# Nanobody substitutions at a strand and loop of cysteine dioxygenase

An isoleucine at the end of a strand, just ahead of a short loop, marked the site examined on cysteine dioxygenase from Thermomonosporaceae. Nearby valines extended it into a nonpolar patch.

Target sequence: MVPDLTMRGQDDPHGRTITARPPTVGQLAARVRDLAARPSDWWRRVVFDDAGPVHVPLDAPDGVRLWLTTWPPGHGATVHGQVSTLLAGELAEVAIAADGVTERPLRANRVRVHGGPQTLTNPGPAFAVSLHAA

Starting nanobody sequence: EVQLVESGGGLVQAGGSLRLSCAASGFTFSDHAMGWYRQAPGKQRVVVASILKPAFGIYPDSVKGRFTISRDNAKNTVYLQMNSLKPEDTAVYYCAKLSRKTYRILHWGQGTQVTVSS

This is the structural model for those sequences.
């Protein structure tokens, strides 16, 4: 029997998980953490391109966007996910304030939550790979 | 001796564009991050763009989308393209040589005046 997720979502505004609701940040973080722990589920999807960062969408449940980003050495970009983790190589978050620019290295396999866009750069000599969810 | 010489400033109407240049000498140019800073009358000197190695630009929100920093390592020159200029962009603009890891300012240029009239 095909589950009737639409009818149940219309009928239950409280406390039940019968219908799809937008994921919480905690649910996104848990999914990112779980996938990061299983390289066999993502390593084949990695795409390397010397021209710049590449974003590769991954299969995800309804309402979740999940993607990998690859980063050539010395390249950066602004990313817009709510949750991320560094899977391979080096990345740093770059911040700019009135007195200048700072760079904060990311720790590998540490899940991070974001209130807004992040500016990341690859300061290392090899490609980096990160996982993102929103 | 390290020298940073800015050029390209001037008077421009709001909505207009200017391109600043900074000719650098006295160091291995490609080894360093470079920045553009500005100082309005009575205010502190603040960053408006930095170019990290090898060529990644970063900007505060006040100029993001309007200003673009770039460099030409063969000419030892860093540039600032300024578009959609506003009166609040009026300032002396300074080129800066930054340290490699902490982005501390090591040397300043002499500055070039940019004036944006309404």
């Amino acid at each position: 029997m095909v589950p009737d997720l639409t009818m149940r979502g219309q009928d239950d505004p409280h406390g039940r998980t019968i219908t799809a609701r937008p994921p919480t940040v905690g649910q996104l973080a848990a999914r990112v953490r779980d996938l990061a722990a299983r390289p066999s589920d993502w390593w084949r999807r990695v795409v390397f391109d010397d021209a710049g960062p590449v974003h590769v969408p991954l299969d995800a449940p309804d309402g979740v966007r999940l993607w990998l980003t690859t980063w050539p050495p010395g390249h950066g970009a602004t990313v817009h996910g709510q949750v991320s983790t560094l899977l391979a190589g080096e990345l740093a978050e770059v911040a700019i304030a009135a007195d200048g620019v700072t760079e904060r290295p990311l720790r590998a396999n540490r899940v991070r939550v974001h209130g807004g866009p992040q500016t990341l750069t690859n300061p290392g000599p090899a490609f980096a790979v990160s996982l993102h969810a929103a | 001796e390290v020298q940073l010489v800015e050029s390209g400033g001037g008077l421009v109407q709001a909505g207009g564009s200017l391109r600043l240049s900074c000719a650098a000498s006295g160091f291995t140019f490609s080894d360093h991050a470079m920045g553009w800073y500005r100082q309005a009358p009575g205010k502190q000197r603040v960053v408006v763009a930095s170019i990290l190695k090898p060529a990644f630009g970063i900007y505060p929100d006040s100029v993001k989308g309007r200003f673009t920093i770039s460099r030409d390592n063969a000419k030892n020159t860093v540039y600032l393209q300024m578009n959609s200029l506003k009166p609040e962009d009026t300032a002396v603009y300074y080129c800066a040589k930054l340290s490699r890891k902490t982005y501390r300012i090591l040397h300043w240029g002499q500055g070039t005046q940019v004036t944006v009239s309404s």

Numbering ran sequentially along each chain and followed no antibody scheme. Initially, the binder's framework residues V47 and P60 and its CDR2 residue I58 rested on target I96. Elsewhere in CDR2, L52 met target V94, P54 met target G74, and F56 covered target G76, A77 and T119. In CDR3, Y103 reached target V101 and E103.

All structures and outcomes were computed, and none was confirmed by experiment. Each candidate derived from the best design up to that point, called the parent sequence. Substituted positions always belonged to the binder.

## 1. Positions 58 and 103

Substituting I to L at position 58 and Y to G at position 103 was expected to reduce affinity. I58 had touched target I96 and V101, while Y103 had hydrogen-bonded to target E103. The candidate could not be placed reliably, so its contacts were unknown, and the parent sequence stood.

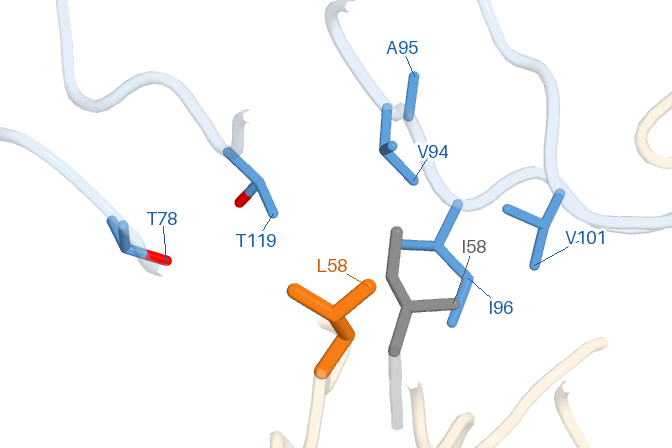
I to L at position 58, with the old side chain gray, the new one orange, and target residues including V94, I96 and V101 blue. Only one of the repeated predictions is pictured each time, with dashes for its possible hydrogen bonds; the text goes by what most predictions agree on, which may be fewer bonds.

## 2. Positions 54 and 103

P to T at position 54, with Y to V at position 103, was expected to leave affinity about unchanged. Threonine met target G74 as proline had, whereas valine lost the tyrosine's contacts. The binder shifted away from target A98, and a new hydrogen bond from framework Y37 to the target G100 backbone may have compensated. Neither substitution was kept.

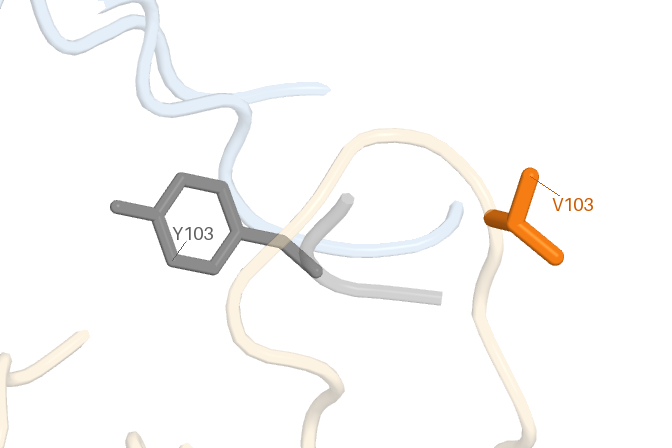
Y to V at position 103, with the old binder laid onto the new pose and no target residue near enough to draw.

## 3. Positions 50 and 54

In CDR2, S to Y at position 50 and P to N at position 54 were expected to enhance affinity greatly. Serine had only grazed target V101; tyrosine lay against target I96, G100 and V101 and hydrogen-bonded to the G100 backbone. Asparagine, offering an amide that proline lacks, bonded to target T121 and the N122 backbone. The pose also shifted, and neither substitution could be credited alone. Both entered the parent sequence.

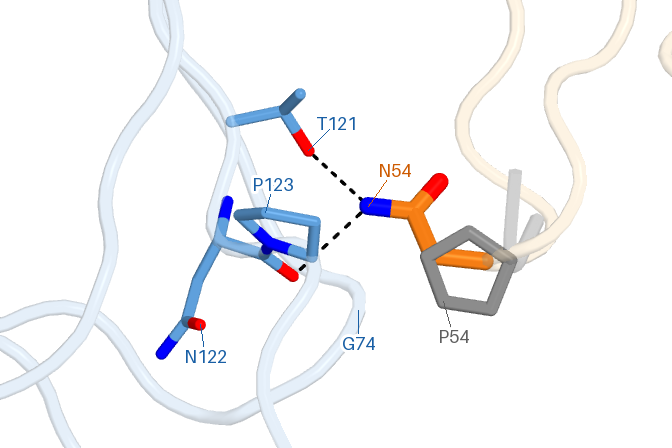
P to N at position 54 beside target G74, T121, N122 and P123, with the old binder laid onto the new pose.

## 4. Positions 58 and 103

On this background, I to L at position 58 and Y to G at position 103 were expected to enhance affinity. Leucine retained target V94 and I96 but released V101. Glycine gave up target E103 while preserving a backbone hydrogen bond to V101. Binder L52 now reached target E103, and binder L98 reached target G100. Both substitutions were carried forward, and the contrast with candidate 1 suggested that their effect depended on the rest of CDR2.

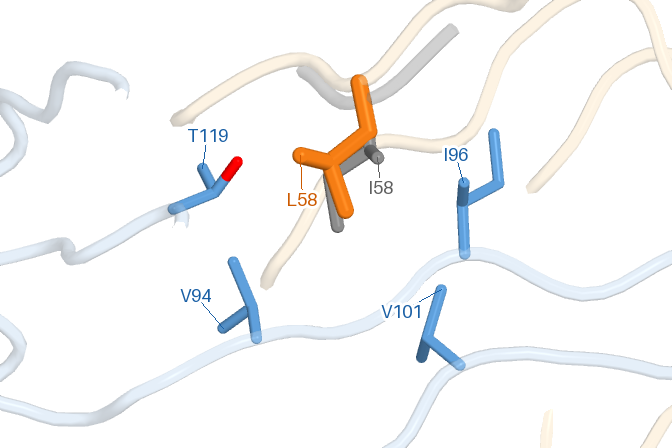
I to L at position 58 among target V94, I96, V101 and T119.

## 5. Positions 52 and 56

The candidate carrying L to H at position 52 and F to T at position 56 was expected to reduce affinity sharply. L52 had covered target V94, V101 and E103, and F56 had spanned target H75, G76, T119 and T121. No dependable pose emerged, plausibly because the more polar replacements could not reproduce that packing.

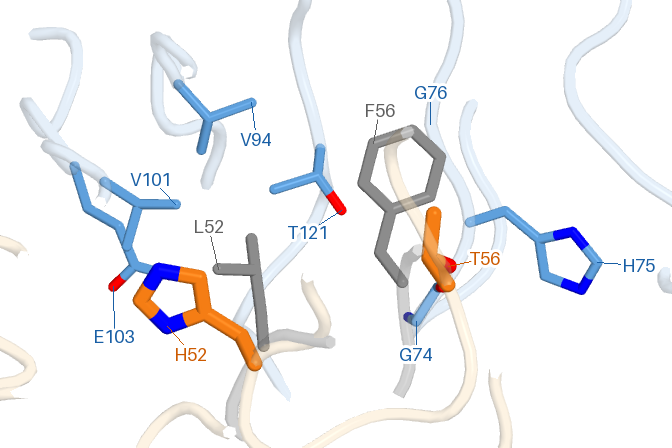
L to H at position 52 and F to T at position 56, laid onto the earlier pose near target H75, G76, V94 and V101.

## 6. Positions 54 and 58

Together, N to S at position 54 and L to A at position 58 were expected to reduce affinity greatly. The binder's placement was uncertain. Serine may have been too short for asparagine's bonds to target T121 and N122, and alanine too small to cover target V94 and I96.

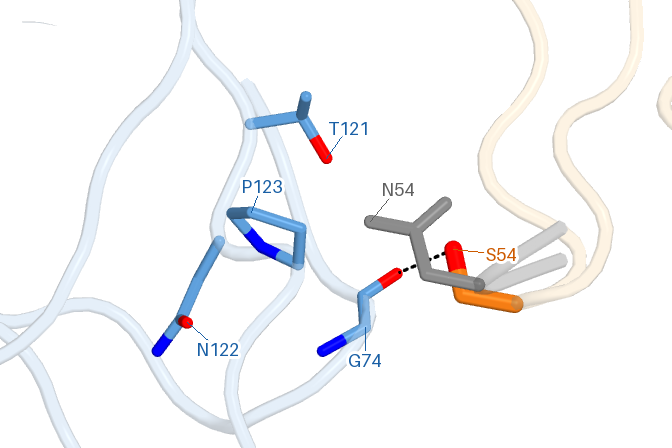
N to S at position 54 near target G74, T121, N122 and P123.

## 7. Positions 50 and 105

Y to W at position 50, paired with I to L at position 105 in CDR3, was expected to reduce affinity markedly. Tryptophan touched the same residues as tyrosine but lost the hydrogen bonds to the target A97 and G100 backbone, perhaps leaving its bulk poorly accommodated. L105 exchanged packing on target D99 for a backbone hydrogen bond.

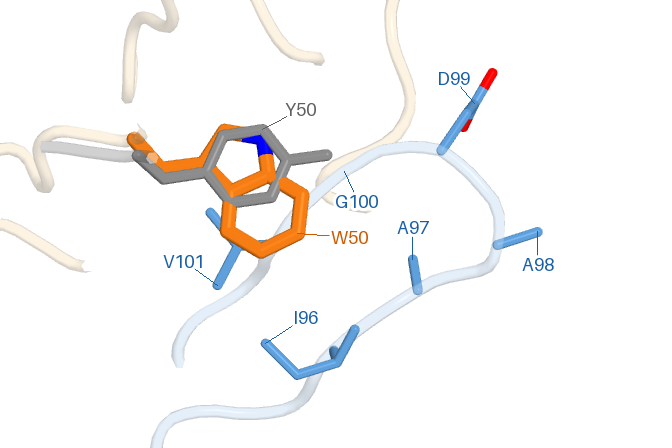
Y to W at position 50 against target residues I96 through V101.

## 8. Positions 50 and 105

Y to K at position 50, again with I to L at position 105, was expected to reduce affinity greatly. The binder adopted a different pose, in which lysine merely brushed target E103 and L105 had no lasting contact. A charge may have suited the nonpolar patch poorly, although the shared leucine could have contributed in both candidates.

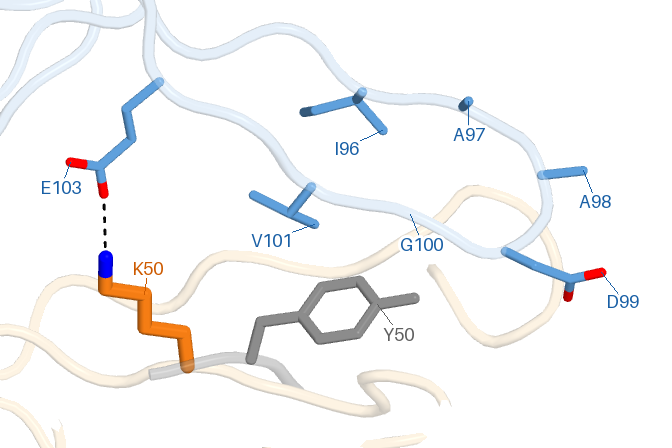
Y to K at position 50 with target I96 through V101 and E103.

## 9. Positions 52 and 103

Combining L to K at position 52 with G to Y at position 103 was expected to reduce affinity severely. No trustworthy pose was obtained. Since earlier parent sequences had accommodated Y103, the likelier cause was lysine's charge where leucine had covered target V94 and V101, despite the nearby acidic target E103.

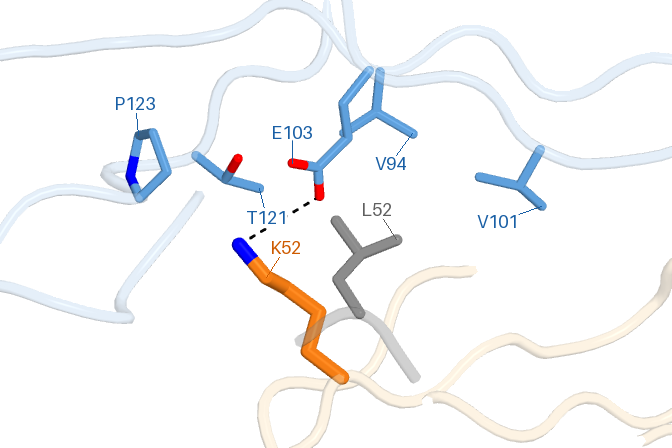
L to K at position 52 near target V94, V101 and E103.

## 10. Positions 58 and 104

L to I at position 58 and R to N at position 104 were expected to reduce affinity. Isoleucine, branched closer to the backbone, held target I96 but lost V94. In CDR3, arginine had formed a salt bridge with target D99, which neutral asparagine scarcely reached. Either loss could have been responsible.

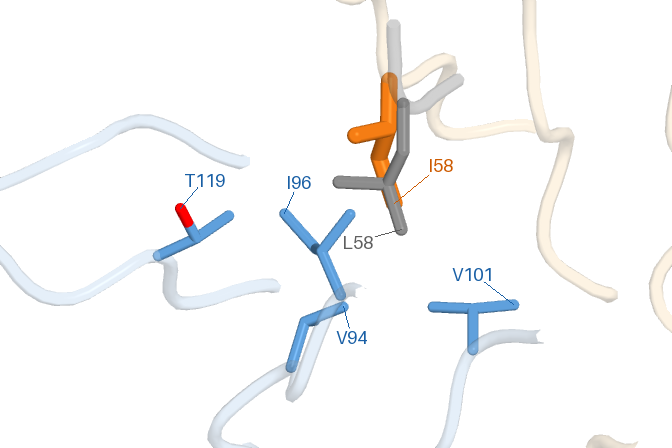
L to I at position 58 beside target V94, I96, V101 and T119.

## 11. Positions 50 and 98

Introducing Y to L at position 50 and L to F at position 98 was expected to reduce affinity greatly. L50 kept only target V101 and made no hydrogen bonds. In CDR3, F98 lost leucine's contacts with target G100 and V101. The binder shifted and its L52 left both target valines, suggesting that hydrophobic character alone could not hold the arrangement.

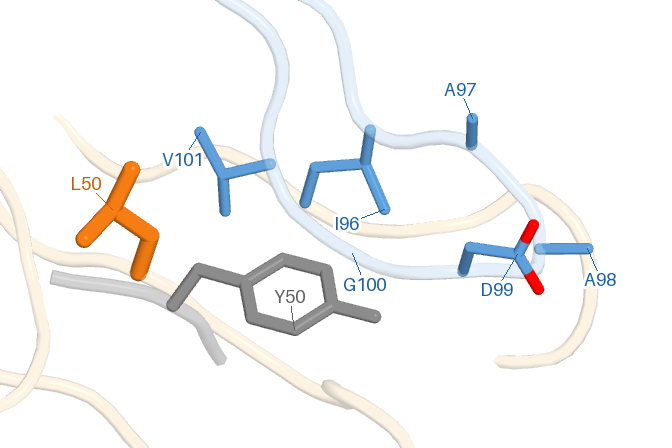
Y to L at position 50 alongside target I96 through V101.

## 12. Positions 52 and 56

L to R at position 52 and F to Q at position 56 were expected to reduce affinity steeply. The complex could not be modelled with confidence. As in candidate 5, polar groups replaced the leucine over target V94 and the ring over target G76, which probably removed useful nonpolar packing.

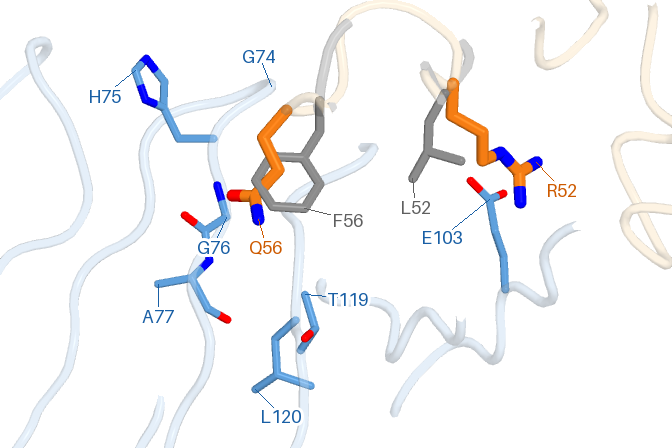
L to R at position 52 and F to Q at position 56, laid onto the earlier pose near target H75, G76, E103 and T119.

## 13. Positions 54 and 105

The pairing of N to Q at position 54 with I to R at position 105 was expected to reduce affinity. Glutamine still touched target G74 but lost the bonds to T121 and N122, possibly because its extra methylene misplaced the amide. R105 bonded to target D99 backbone to backbone, without forming a salt bridge.

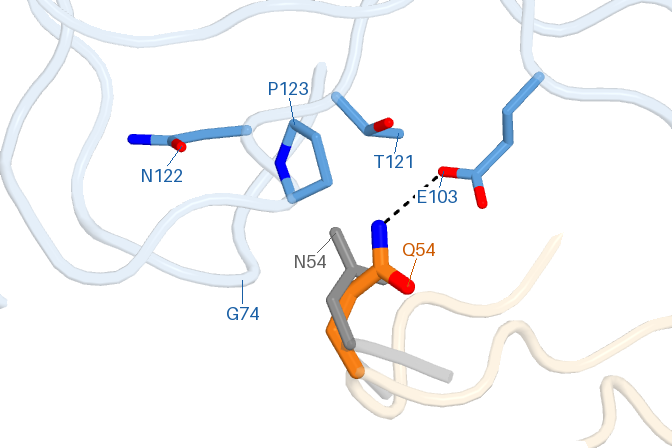
N to Q at position 54 near target G74, T121, N122 and P123.

## 14. Positions 103 and 105

Within CDR3, G to L at position 103 and I to V at position 105 were expected to reduce affinity. Leucine leaned on target V101 in place of glycine's backbone hydrogen bond, and the shorter valine lost target D99. The pose shifted, separating binder Y50 from target G100, so the cost may have extended into CDR2.

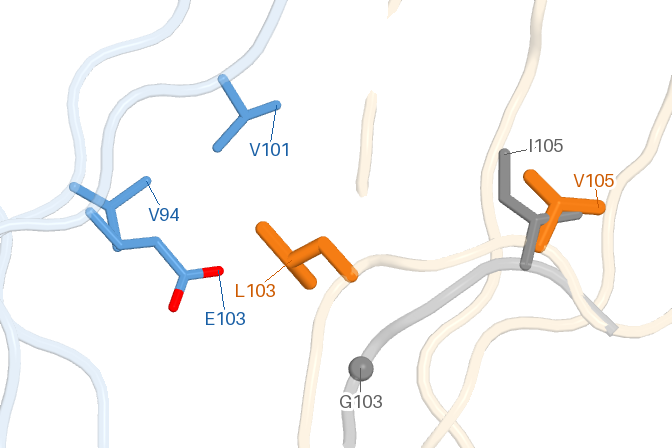
G to L at position 103 and I to V at position 105 near target V94, V101 and E103, with the old binder laid onto the new pose.

## 15. Positions 33 and 50

A to V at position 33 in CDR1, with Y to G at position 50, was expected to reduce affinity greatly. Valine made fuller contact with target V101 than alanine had, but glycine hardly reached target I96. Framework V47 settled onto target I96, A97 and A98, which apparently did not offset the missing tyrosine contacts or the withdrawal of binder L52 from target V101 and E103.

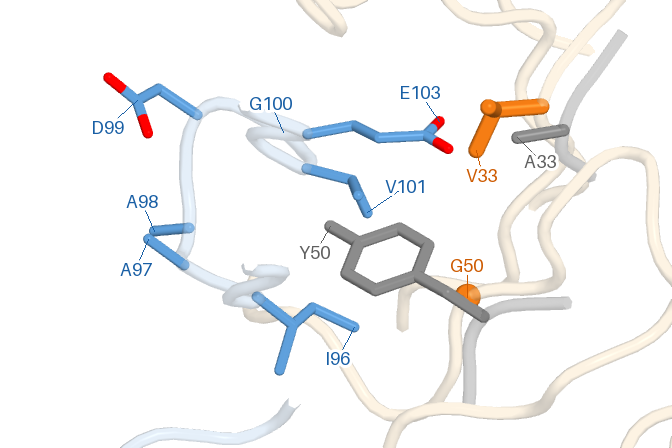
A to V at position 33 and Y to G at position 50 with target I96 through V101 and E103.

## 16. Positions 50 and 55

Y to S at position 50 and A to G at position 55 were expected to enhance affinity. Serine kept only target I96, and glycine lost alanine's faint contact with target G74. Binder V47 gained target I96, and binder L58 gained target A95. These contacts did not fully explain the result, given the lost tyrosine hydrogen bonds, although glycine may have relaxed the CDR2 turn. Both substitutions entered the parent sequence.

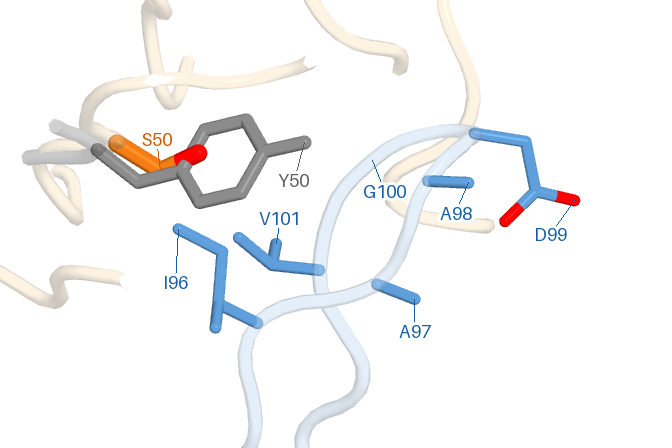
Y to S at position 50 beside target I96 through V101.

## 17. Positions 103 and 105

Substituting G to A at position 103 and I to H at position 105 was expected to reduce affinity sharply. Alanine touched target D99 but lost the backbone bond to V101. Histidine kept neither isoleucine's packing nor its backbone bond with target D99. Disrupted backbone pairing along CDR3 was a plausible cause, and the parent sequence was retained.

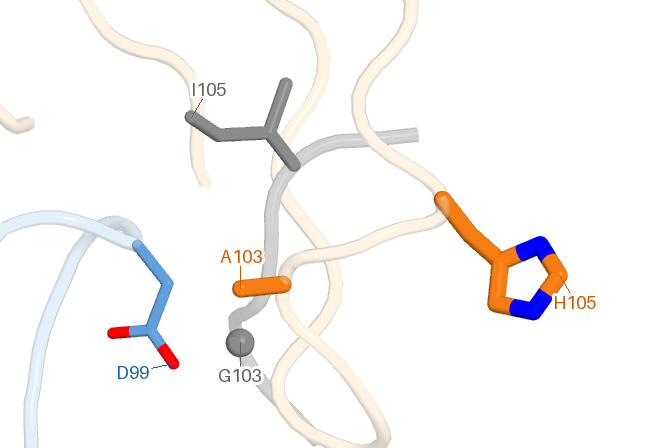
G to A at position 103 and I to H at position 105 near target D99, with the old binder laid onto the new pose.

## The resulting design and the preferences of the site

Candidate 16 was the best overall, with a confidently modelled interface and predicted affinity far above that of the start. It carried P to N at position 54, A to G at position 55, I to L at position 58 and Y to G at position 103.

Final sequence: EVQLVESGGGLVQAGGSLRLSCAASGFTFSDHAMGWYRQAPGKQRVVVASILKNGFGLYPDSVKGRFTISRDNAKNTVYLQMNSLKPEDTAVYYCAKLSRKTGRILHWGQGTQVTVSS

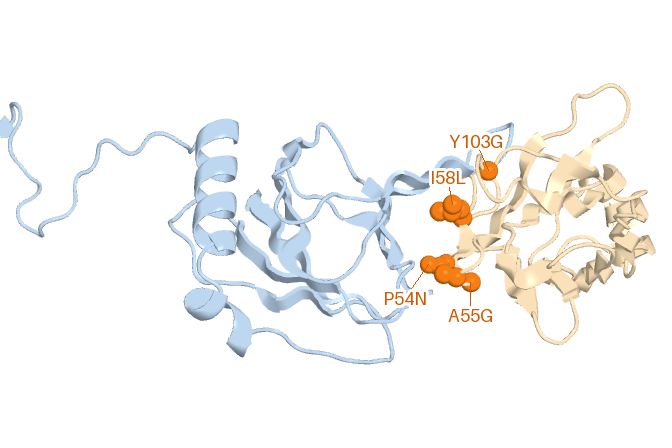
The final complex, with the target pale blue, the binder pale orange and side chains differing from the start as orange spheres.

The predictions favored nonpolar CDR2 side chains: L52 on target V94 and V101, F56 across target H75, G76 and T119, and L58 on target V94, A95 and I96, supported by framework V47. Beside them, they favored asparagine at position 54, bonding to target T121 and N122. Position 50 accommodated hydroxyl-bearing tyrosine or, alongside G55, serine. In CDR3, they favored L98 against target G100 and V101, with G103 and I105 pairing with the target backbone at V101 and D99.

The predictions disfavored candidates with polar or charged residues at positions 52 and 56, serine or glutamine at 54, or tryptophan, lysine, leucine or glycine at 50, as well as those losing R104 or the CDR3 backbone pairing. Because substitutions came in pairs, each preference for a single position remained an inference.